Q: The target's very first residue, a methionine, lies within the binding site. The protein is a phospholipase C/D domain-containing protein from Treponema, possibly just one domain of it, and its partner is a 67-residue minibinder.

Target: MPDKISHILISKKYLEKINDIKGKEYFYYGAIYPDLYDLSKKEEYYKSHFIQKGSGYNSKLLKNFIKKHSYAPPSFLKGVDFHIFTDHFVSKNLNKYYSFYTEIKNKTDIELSKILSDYALYHCRNEKIIPVILKEENDEQIQSSFYEFEKYRKTDIGDISSVNNNYLEFIDEIIDKYLKQNLN

Starting binder: GRSPQERAEAAVLAELYREADRLFREFLRLRAKYKGDEGKVDQAFYDFDSDAKKLFHESDKKLEALQ

The two are predicted to dock like this:
């Protein structure tokens, strides 16, 4: 359930940890790409997040997407893979994902998500992101979504003081699991 | 005081947060109901996330219409 800017923060921490910034601007675009689809339409959400209706995430769909778009920058494709891994990890660890709040009570997960967005925006508003054009029917809509996200990155930040080090530790767990998985 | 536009915007945001809470509580119910069925839990999470994103999109349209 991380939003686009939170995916950028998590990706930034990943790229810093592996000390490999080659193509990072394409990695960032990949990291938000699944959320650039028209998510108001459930079938678009299933397509962009590799969901087989009734069964959830299907890794074969992601593998097929990567194969189909092998002409794209490898860092972009890796960013897409990292996005999906991050979503899956968060979905299985939601209580830990929100443990960074020290004394927040009676808030919805949407209100908590807004605070995380502002935290990520504070740290990532200036990161350069370079779009990758895929031959998809909805490319104009995807580029419009990207333009709106770039406008969002210029917005004011609310109070982020409630975010604590537990969130950074959770980000490290995501990264460590992803690295362990890639080592085989 | 608050202008009529500011009151209308506050009402849209209050509805957004109320509906978002309802969606999350429904997800938690489904997660508990489907405990042990990884595919159904996974589907319930992604349906929740999809529904939340749609709710935000609709709320943004309501706020734009108040301009």
């Amino acid at each position: 359930m991380p939003d686009k800017i939170s995916h950028i923060l998590i990706s930034k921490k990943y790229l810093e940890k592996i000390n490999d910034i080659k193509g990072k601007e394409y990695f960032y675009y990949g990291a938000i790409y699944p959320d650039l689809y028209d998510l108001s339409k459930k079938e678009e959400y299933y397509k962009s997040h590799f969901i087989q209706k009734g069964s959830g995430y299907n890794s074969k769909l992601l593998k097929n997407f990567i194969k189909k778009h092998s002409y794209a920058p490898p860092s972009f494709l890796k960013g897409v893979d990292f996005h999906i891994f991050t979503d899956h990890f968060v979905s299985k660890n939601l209580n830990k994902y929100y443990s960074f709040y020290t004394e927040i009570k009676n808030k919805t997960d949407i209100e908590l998500s807004k605070i995380l967005s502002d935290y990520a925006l504070y740290h990532c508003r200036n990161e350069k992101i370079i779009p990758v054009i895929l031959k998809e029917e909805n490319d104009e809509q995807i580029q419009s979504s990207f333009y709106e996200f770039e406008k969002y990155r210029k917005t004011d930040i609310g109070d982020i003081s409630s975010v604590n080090n537990n969130y950074l530790e959770f980000i490290d767990e995501i990264i460590d699991k992803y690295l362990k998985q890639n080592l085989n | 005081g608050r202008s009529p536009q500011e009151r209308a915007e506050a009402a849209v945001l209050a509805e957004l947060y109320r509906e978002a809470d309802r969606l999350f509580r429904e997800f938690l119910r489904l997660r508990a109901k489907y405990k042990g069925d990884e595919g159904k839990v996974d589907q319930a999470f992604y349906d929740f996330d999809s529904d939340a994103k749609k709710l935000f999109h609709e709320s943004d349209k309501k706020l734009e219409a108040l301009q």

How do they meet?

A: The binder's second helix runs past target M1, Y45 and the loop around G56, while its first helix reaches target T108, I110 and E111. All structures and binding effects here are computed estimates that only experiments could confirm. Each variant is made from, and compared with, the best design so far, called the incumbent.

Q: What do A20→M, Q43→N, F45→A and D51→K do together?

A: Binder A20 touches target I110, Q43 hydrogen-bonds to target Y46, G54 and G56, F45 rests against target M1, S91 and L94, and D51 pairs with target K42. The variant is a poorer predicted binder, with no reliable placement. Lost aromatic packing or the charge reversal could be responsible, but neither is isolated.

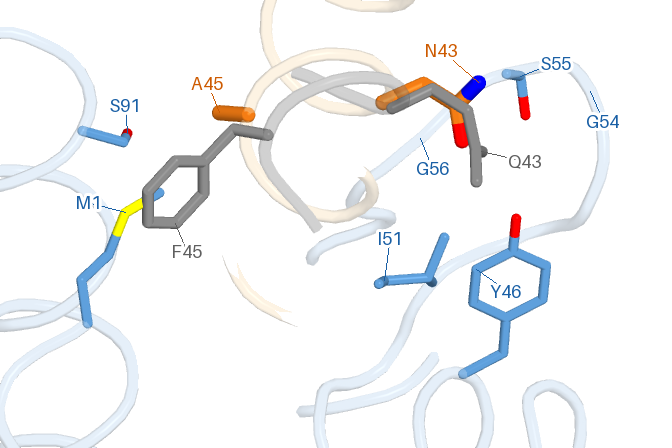
Q43→N and F45→A near target M1, Y46, G56 and S91, with old side chains gray, new ones orange and target residues blue. Here and below, any dashes link polar atoms that lie close in one sampled model; the discussion ignores those that don't recur across predictions.

Q: And S50→Y, on the second helix?

A: The serine touches only target Y45. This change is predicted to be highly advantageous and gives a new incumbent. The tyrosine lies against target L39, K41, K42 and Y45 and hydrogen-bonds to the backbone of L39 and K42. Its ring probably fills space that serine leaves empty, with the hydroxyl anchoring it.

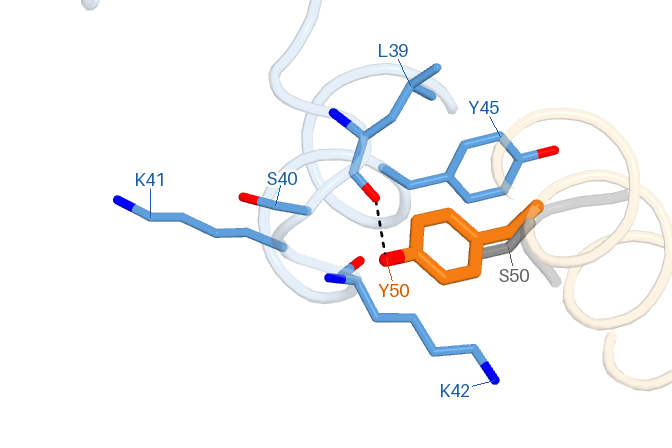
S50→Y beside target L39, K41, K42 and Y45.

Q: What about L16→Y, on the first helix?

A: The leucine contacts target I110. The change is predicted to be tolerated, without gain, so the incumbent stays. Tyrosine meets the same isoleucine and apparently adds nothing useful.

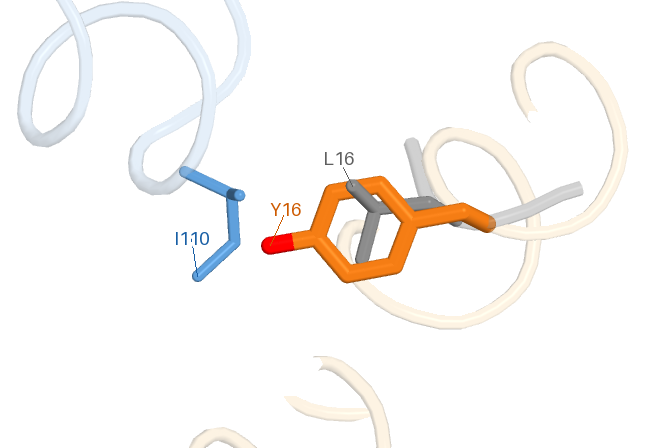
L16→Y beside target I110.

Q: How do F24→R and F48→Y fare?

A: Binder F24, on the first helix, leans on target D109, and F48, on the second, touches target M1. The calculation favors the pair, and both are carried forward. R24 forms a salt bridge with target D109, while Y48 hydrogen-bonds to it and retains M1. Polar partners likely suit that carboxylate better than a bare ring, though the credit cannot be divided here.

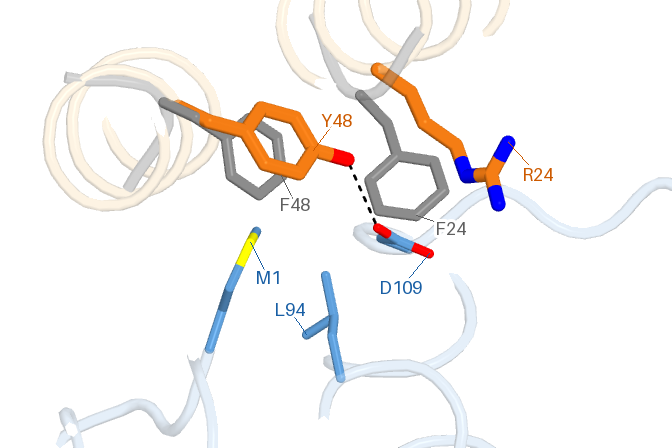
F48→Y and F24→R with target M1, L94 and D109.

Q: What happens with D21→S?

A: This first-helix aspartate only grazes target T108. Predicted binding is essentially unchanged, and the incumbent stands. Serine grazes the same threonine, suggesting a peripheral position.

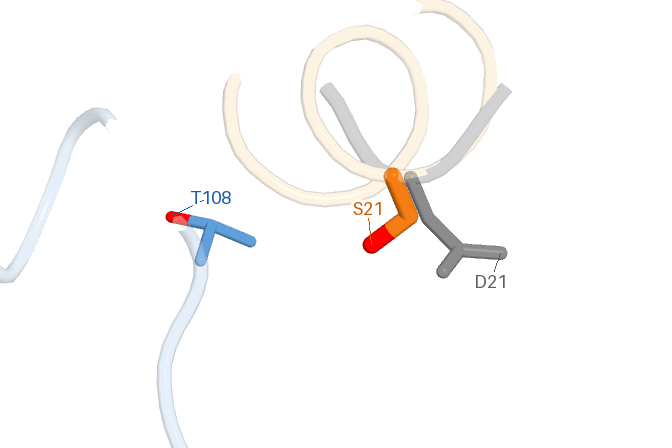
D21→S next to target T108.

Q: And R2→L, L16→Q, Y17→R and F56→K?

A: Binder R2, in a loop, has no lasting contact, L16 and F56 touch target I110, and Y17 touches target E111. This is a better predicted binder and becomes the incumbent. R17 lies against target T108 and forms a salt bridge with E111, while Q16 and K56 keep the I110 contact and L2 stays unengaged. The new charge pair is a plausible cause, but it is not tested alone.

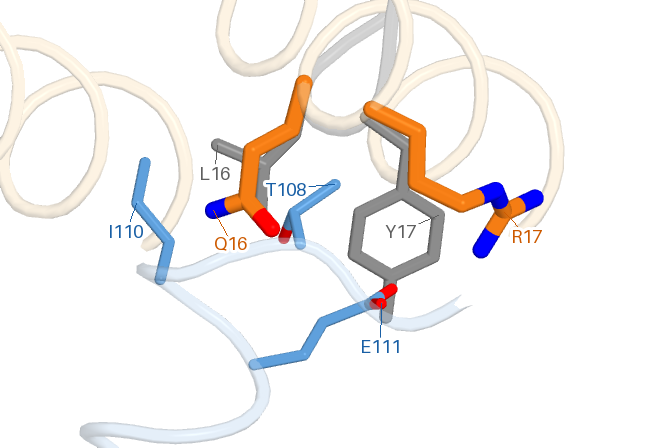
Y17→R and L16→Q with target T108, I110 and E111.

Q: What comes of D21→P, F27→V, Y46→F and D47→A?

A: Binder D21 and F27 brush target T108 and L94, respectively. Binder Y46 sits against target Y45, I51 and D87, and D47 pairs with target K42 and hydrogen-bonds to the target's own Y46. The set is predicted to be severely damaging. F46 touches more neighbors and P21 meets target T108, but A47 loses both polar links and V27 makes no stable contact. The lost links, or proline straining the first helix, may outweigh the added packing.

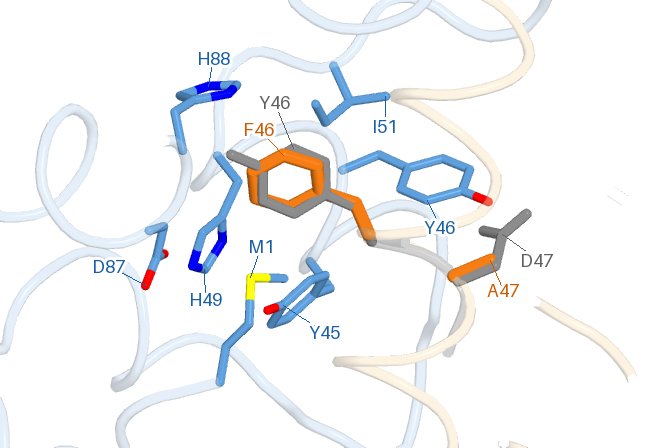
Y46→F and D47→A among target Y45, Y46, I51, D87 and H88.

Q: What about the neighbors D49→F and Y50→D?

A: Binder D49 touches target M1 and hydrogen-bonds to Y45, while Y50 nestles among target Y37, L39, K41, K42 and Y45. The calculation strongly disfavors this variant and finds no dependable binding arrangement. Removing the ring at 50 probably undoes its earlier benefit, and phenylalanine at 49 cannot supply aspartate's hydrogen bond.

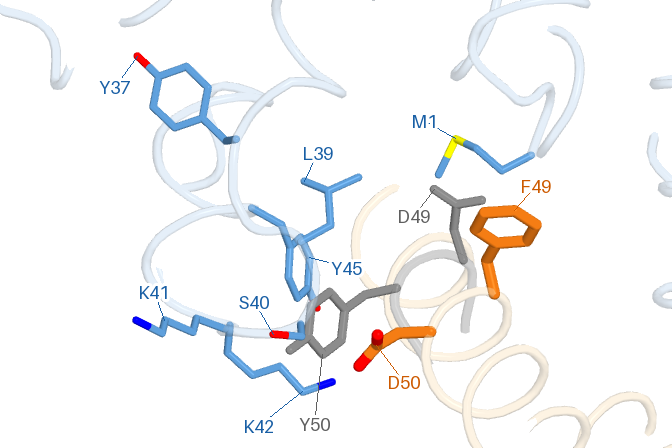
Y50→D and D49→F with target M1, Y37, L39, K42 and Y45.

Q: And E38→L with Y48→G?

A: On the second helix, E38 forms a salt bridge with target K92, and Y48 links target M1 and D109. The result is a much poorer predicted binder whose position on the target is uncertain. Neither replacement can make the old polar interaction, and glycine may also loosen the helix.

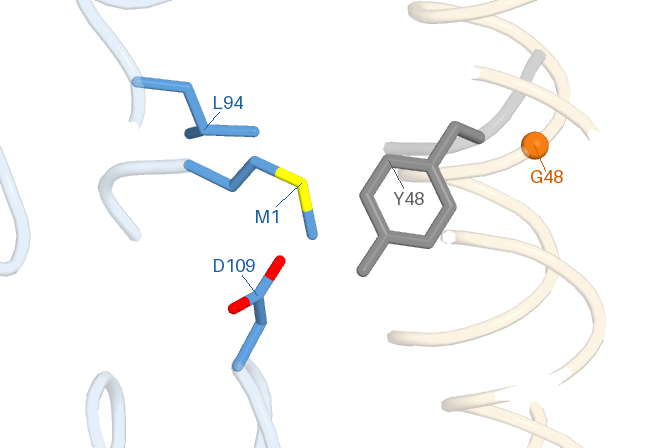
Y48→G overlaid on the incumbent's pose, with target M1, L94 and D109.

Q: How about E38→Q, G39→T, Y48→N and K54→V?

A: Binder E38 and Y48 have the contacts just described, G39 skims target S55 and G56, and K54 skims target L39. These changes are predicted to be very damaging. Q38 and N48 both disengage, T39 settles against target S55, and V54 remains marginal. The losses at 38 and 48 seem the likeliest explanation.

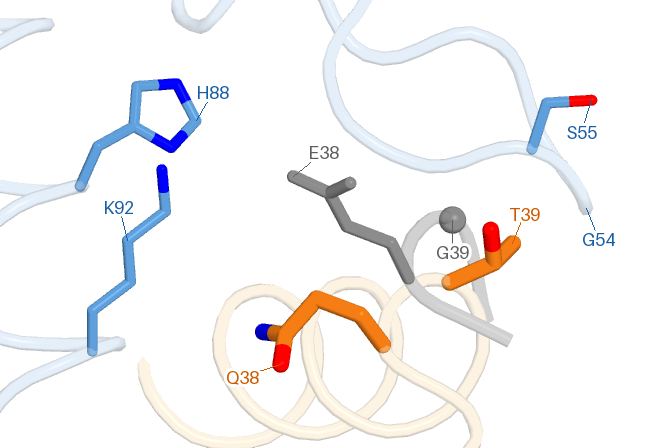
G39→T and E38→Q near target G54, S55, H88 and K92.

Q: What do K40→L, F45→K, Y48→M and Y50→V give?

A: Binder K40 just reaches target G54. The three aromatic residues cover much more, with F45 on target M1, S91 and L94, Y48 on M1 and D109, and Y50 around L39 and K42. The variant is heavily disfavored by the calculation, and no trustworthy pose emerges. Stripping three rings at once probably removes too much packing.

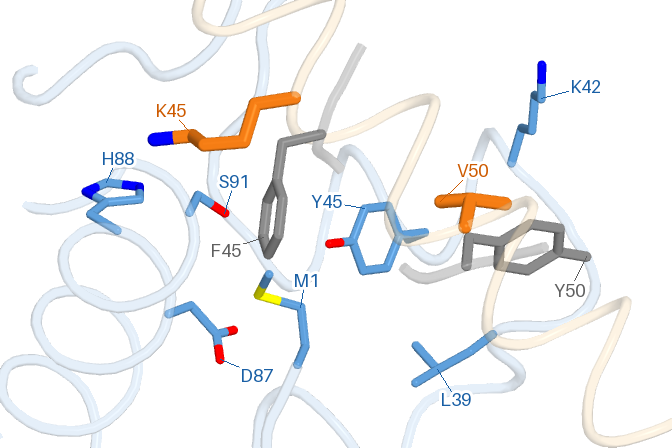
Y50→V and F45→K with target M1, L39, K42, Y45 and S91.

Q: And R17→I, A20→K, K53→E and K54→R?

A: Binder R17 pairs with target E111, A20 touches target T108 and I110, and K54 brushes target L39. Binder K53 pairs with target D35 and hydrogen-bonds to the backbone of P2. This is a far poorer predicted binder. I17 and E53 still touch the target but lose their salt bridges, K20 retains only I110, and R54 makes glancing contact. Binder Y48 also loses its bond to target D109. Removing positive partners from two target acids is a reasonable explanation.

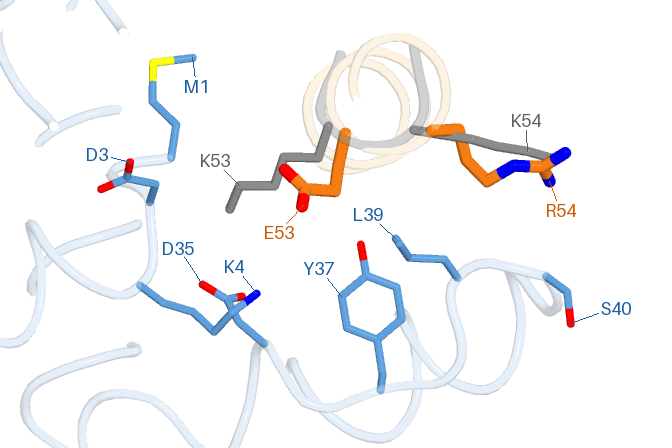
K53→E and K54→R near target D3, D35, L39 and S40.

Q: What is the effect of A20→M and D42→W?

A: Binder A20 sits against target T108 and I110. D42, on the second helix, touches target G56 and hydrogen-bonds to H88 and the Y57 backbone. The calculation disfavors the pair. M20 keeps alanine's neighbors, whereas W42 rests on target Y57 and H88 without those bonds, and binder Q43 loses its bonds to target Y46 and G54. The bulky ring may disrupt this polar network.

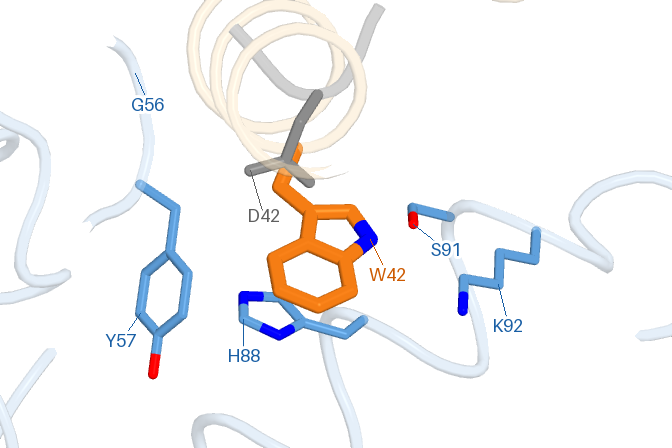
D42→W with target G56, Y57 and H88.

Q: What about Y48→L alone?

A: The tyrosine touches target M1 and hydrogen-bonds to D109. Replacing it is predicted to be damaging. Leucine keeps M1 but loses the bond, and binder D42 loses its contacts with target G56 and Y57. Hydrophobic contact alone appears insufficient at 48, where tyrosine may help position the whole helix.

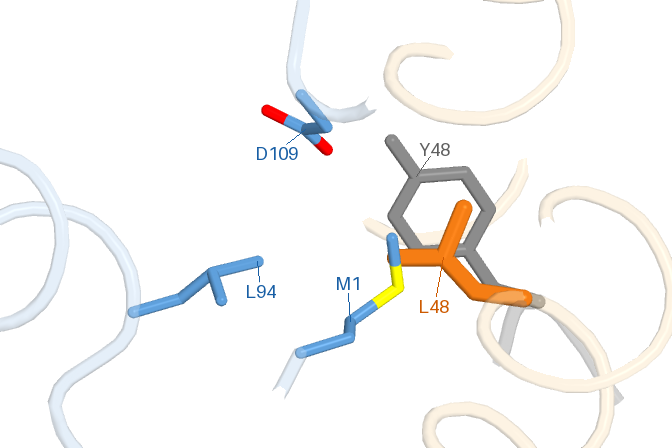
Y48→L beside target M1, L94 and D109.

Q: And G39→T alone?

A: The glycine lightly touches target S55 and G56. Threonine is predicted to be tolerated, leaving the incumbent in place. It rests on target S55 without evident benefit, so the earlier variant containing it probably suffers from its other changes.

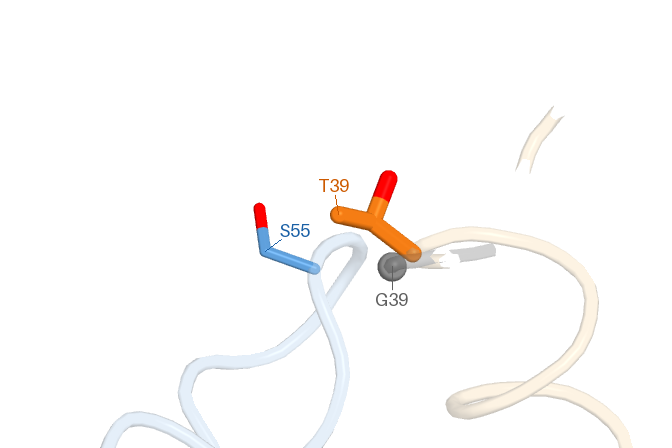
G39→T beside target S55.

Q: Which design comes out best, and what does this target want?

A: The best carries R2→L, L16→Q, Y17→R, F24→R, F48→Y, S50→Y and F56→K. It is a far better predicted binder than the start, with a confidently modelled interface.

Final binder: GLSPQERAEAAVLAEQRREADRLRREFLRLRAKYKGDEGKVDQAFYDYDYDAKKLKHESDKKLEALQ

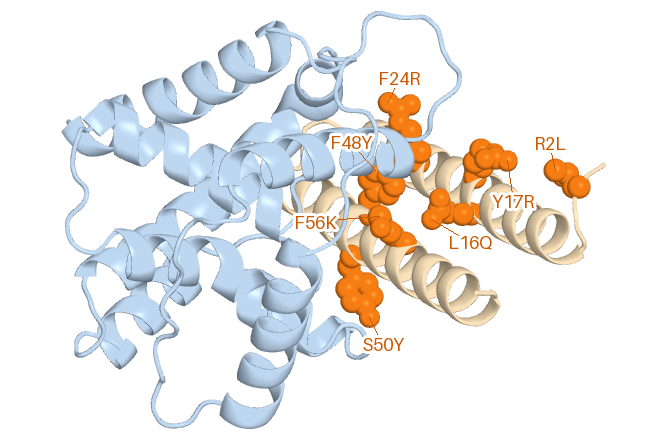
The whole final complex, with the target pale blue, the binder pale orange and side chains that differ from the start as orange spheres.

A: The predictions most clearly favor tyrosines at binder positions 50 and 48, each combining ring packing with hydrogen bonding. The first engages target L39 through Y45, and the second joins target M1 and D109.

With less certainty, since the evidence comes from grouped changes, they favor complementary charges. Binder R17, R24 and K53 face target E111, D109 and D35, binder E38 faces target K92, and binder D47 and D51 face target K42. They also favor keeping the binder's aromatic F45 and Y46, and its polar D42, Q43 and D49.

Binder positions 16, 21 and 39 tolerate the single substitutions tried. What the predictions suggest avoiding is shrinking the central aromatic residues, removing or reversing paired charges, crowding position 42, and probably introducing proline or glycine within the helices.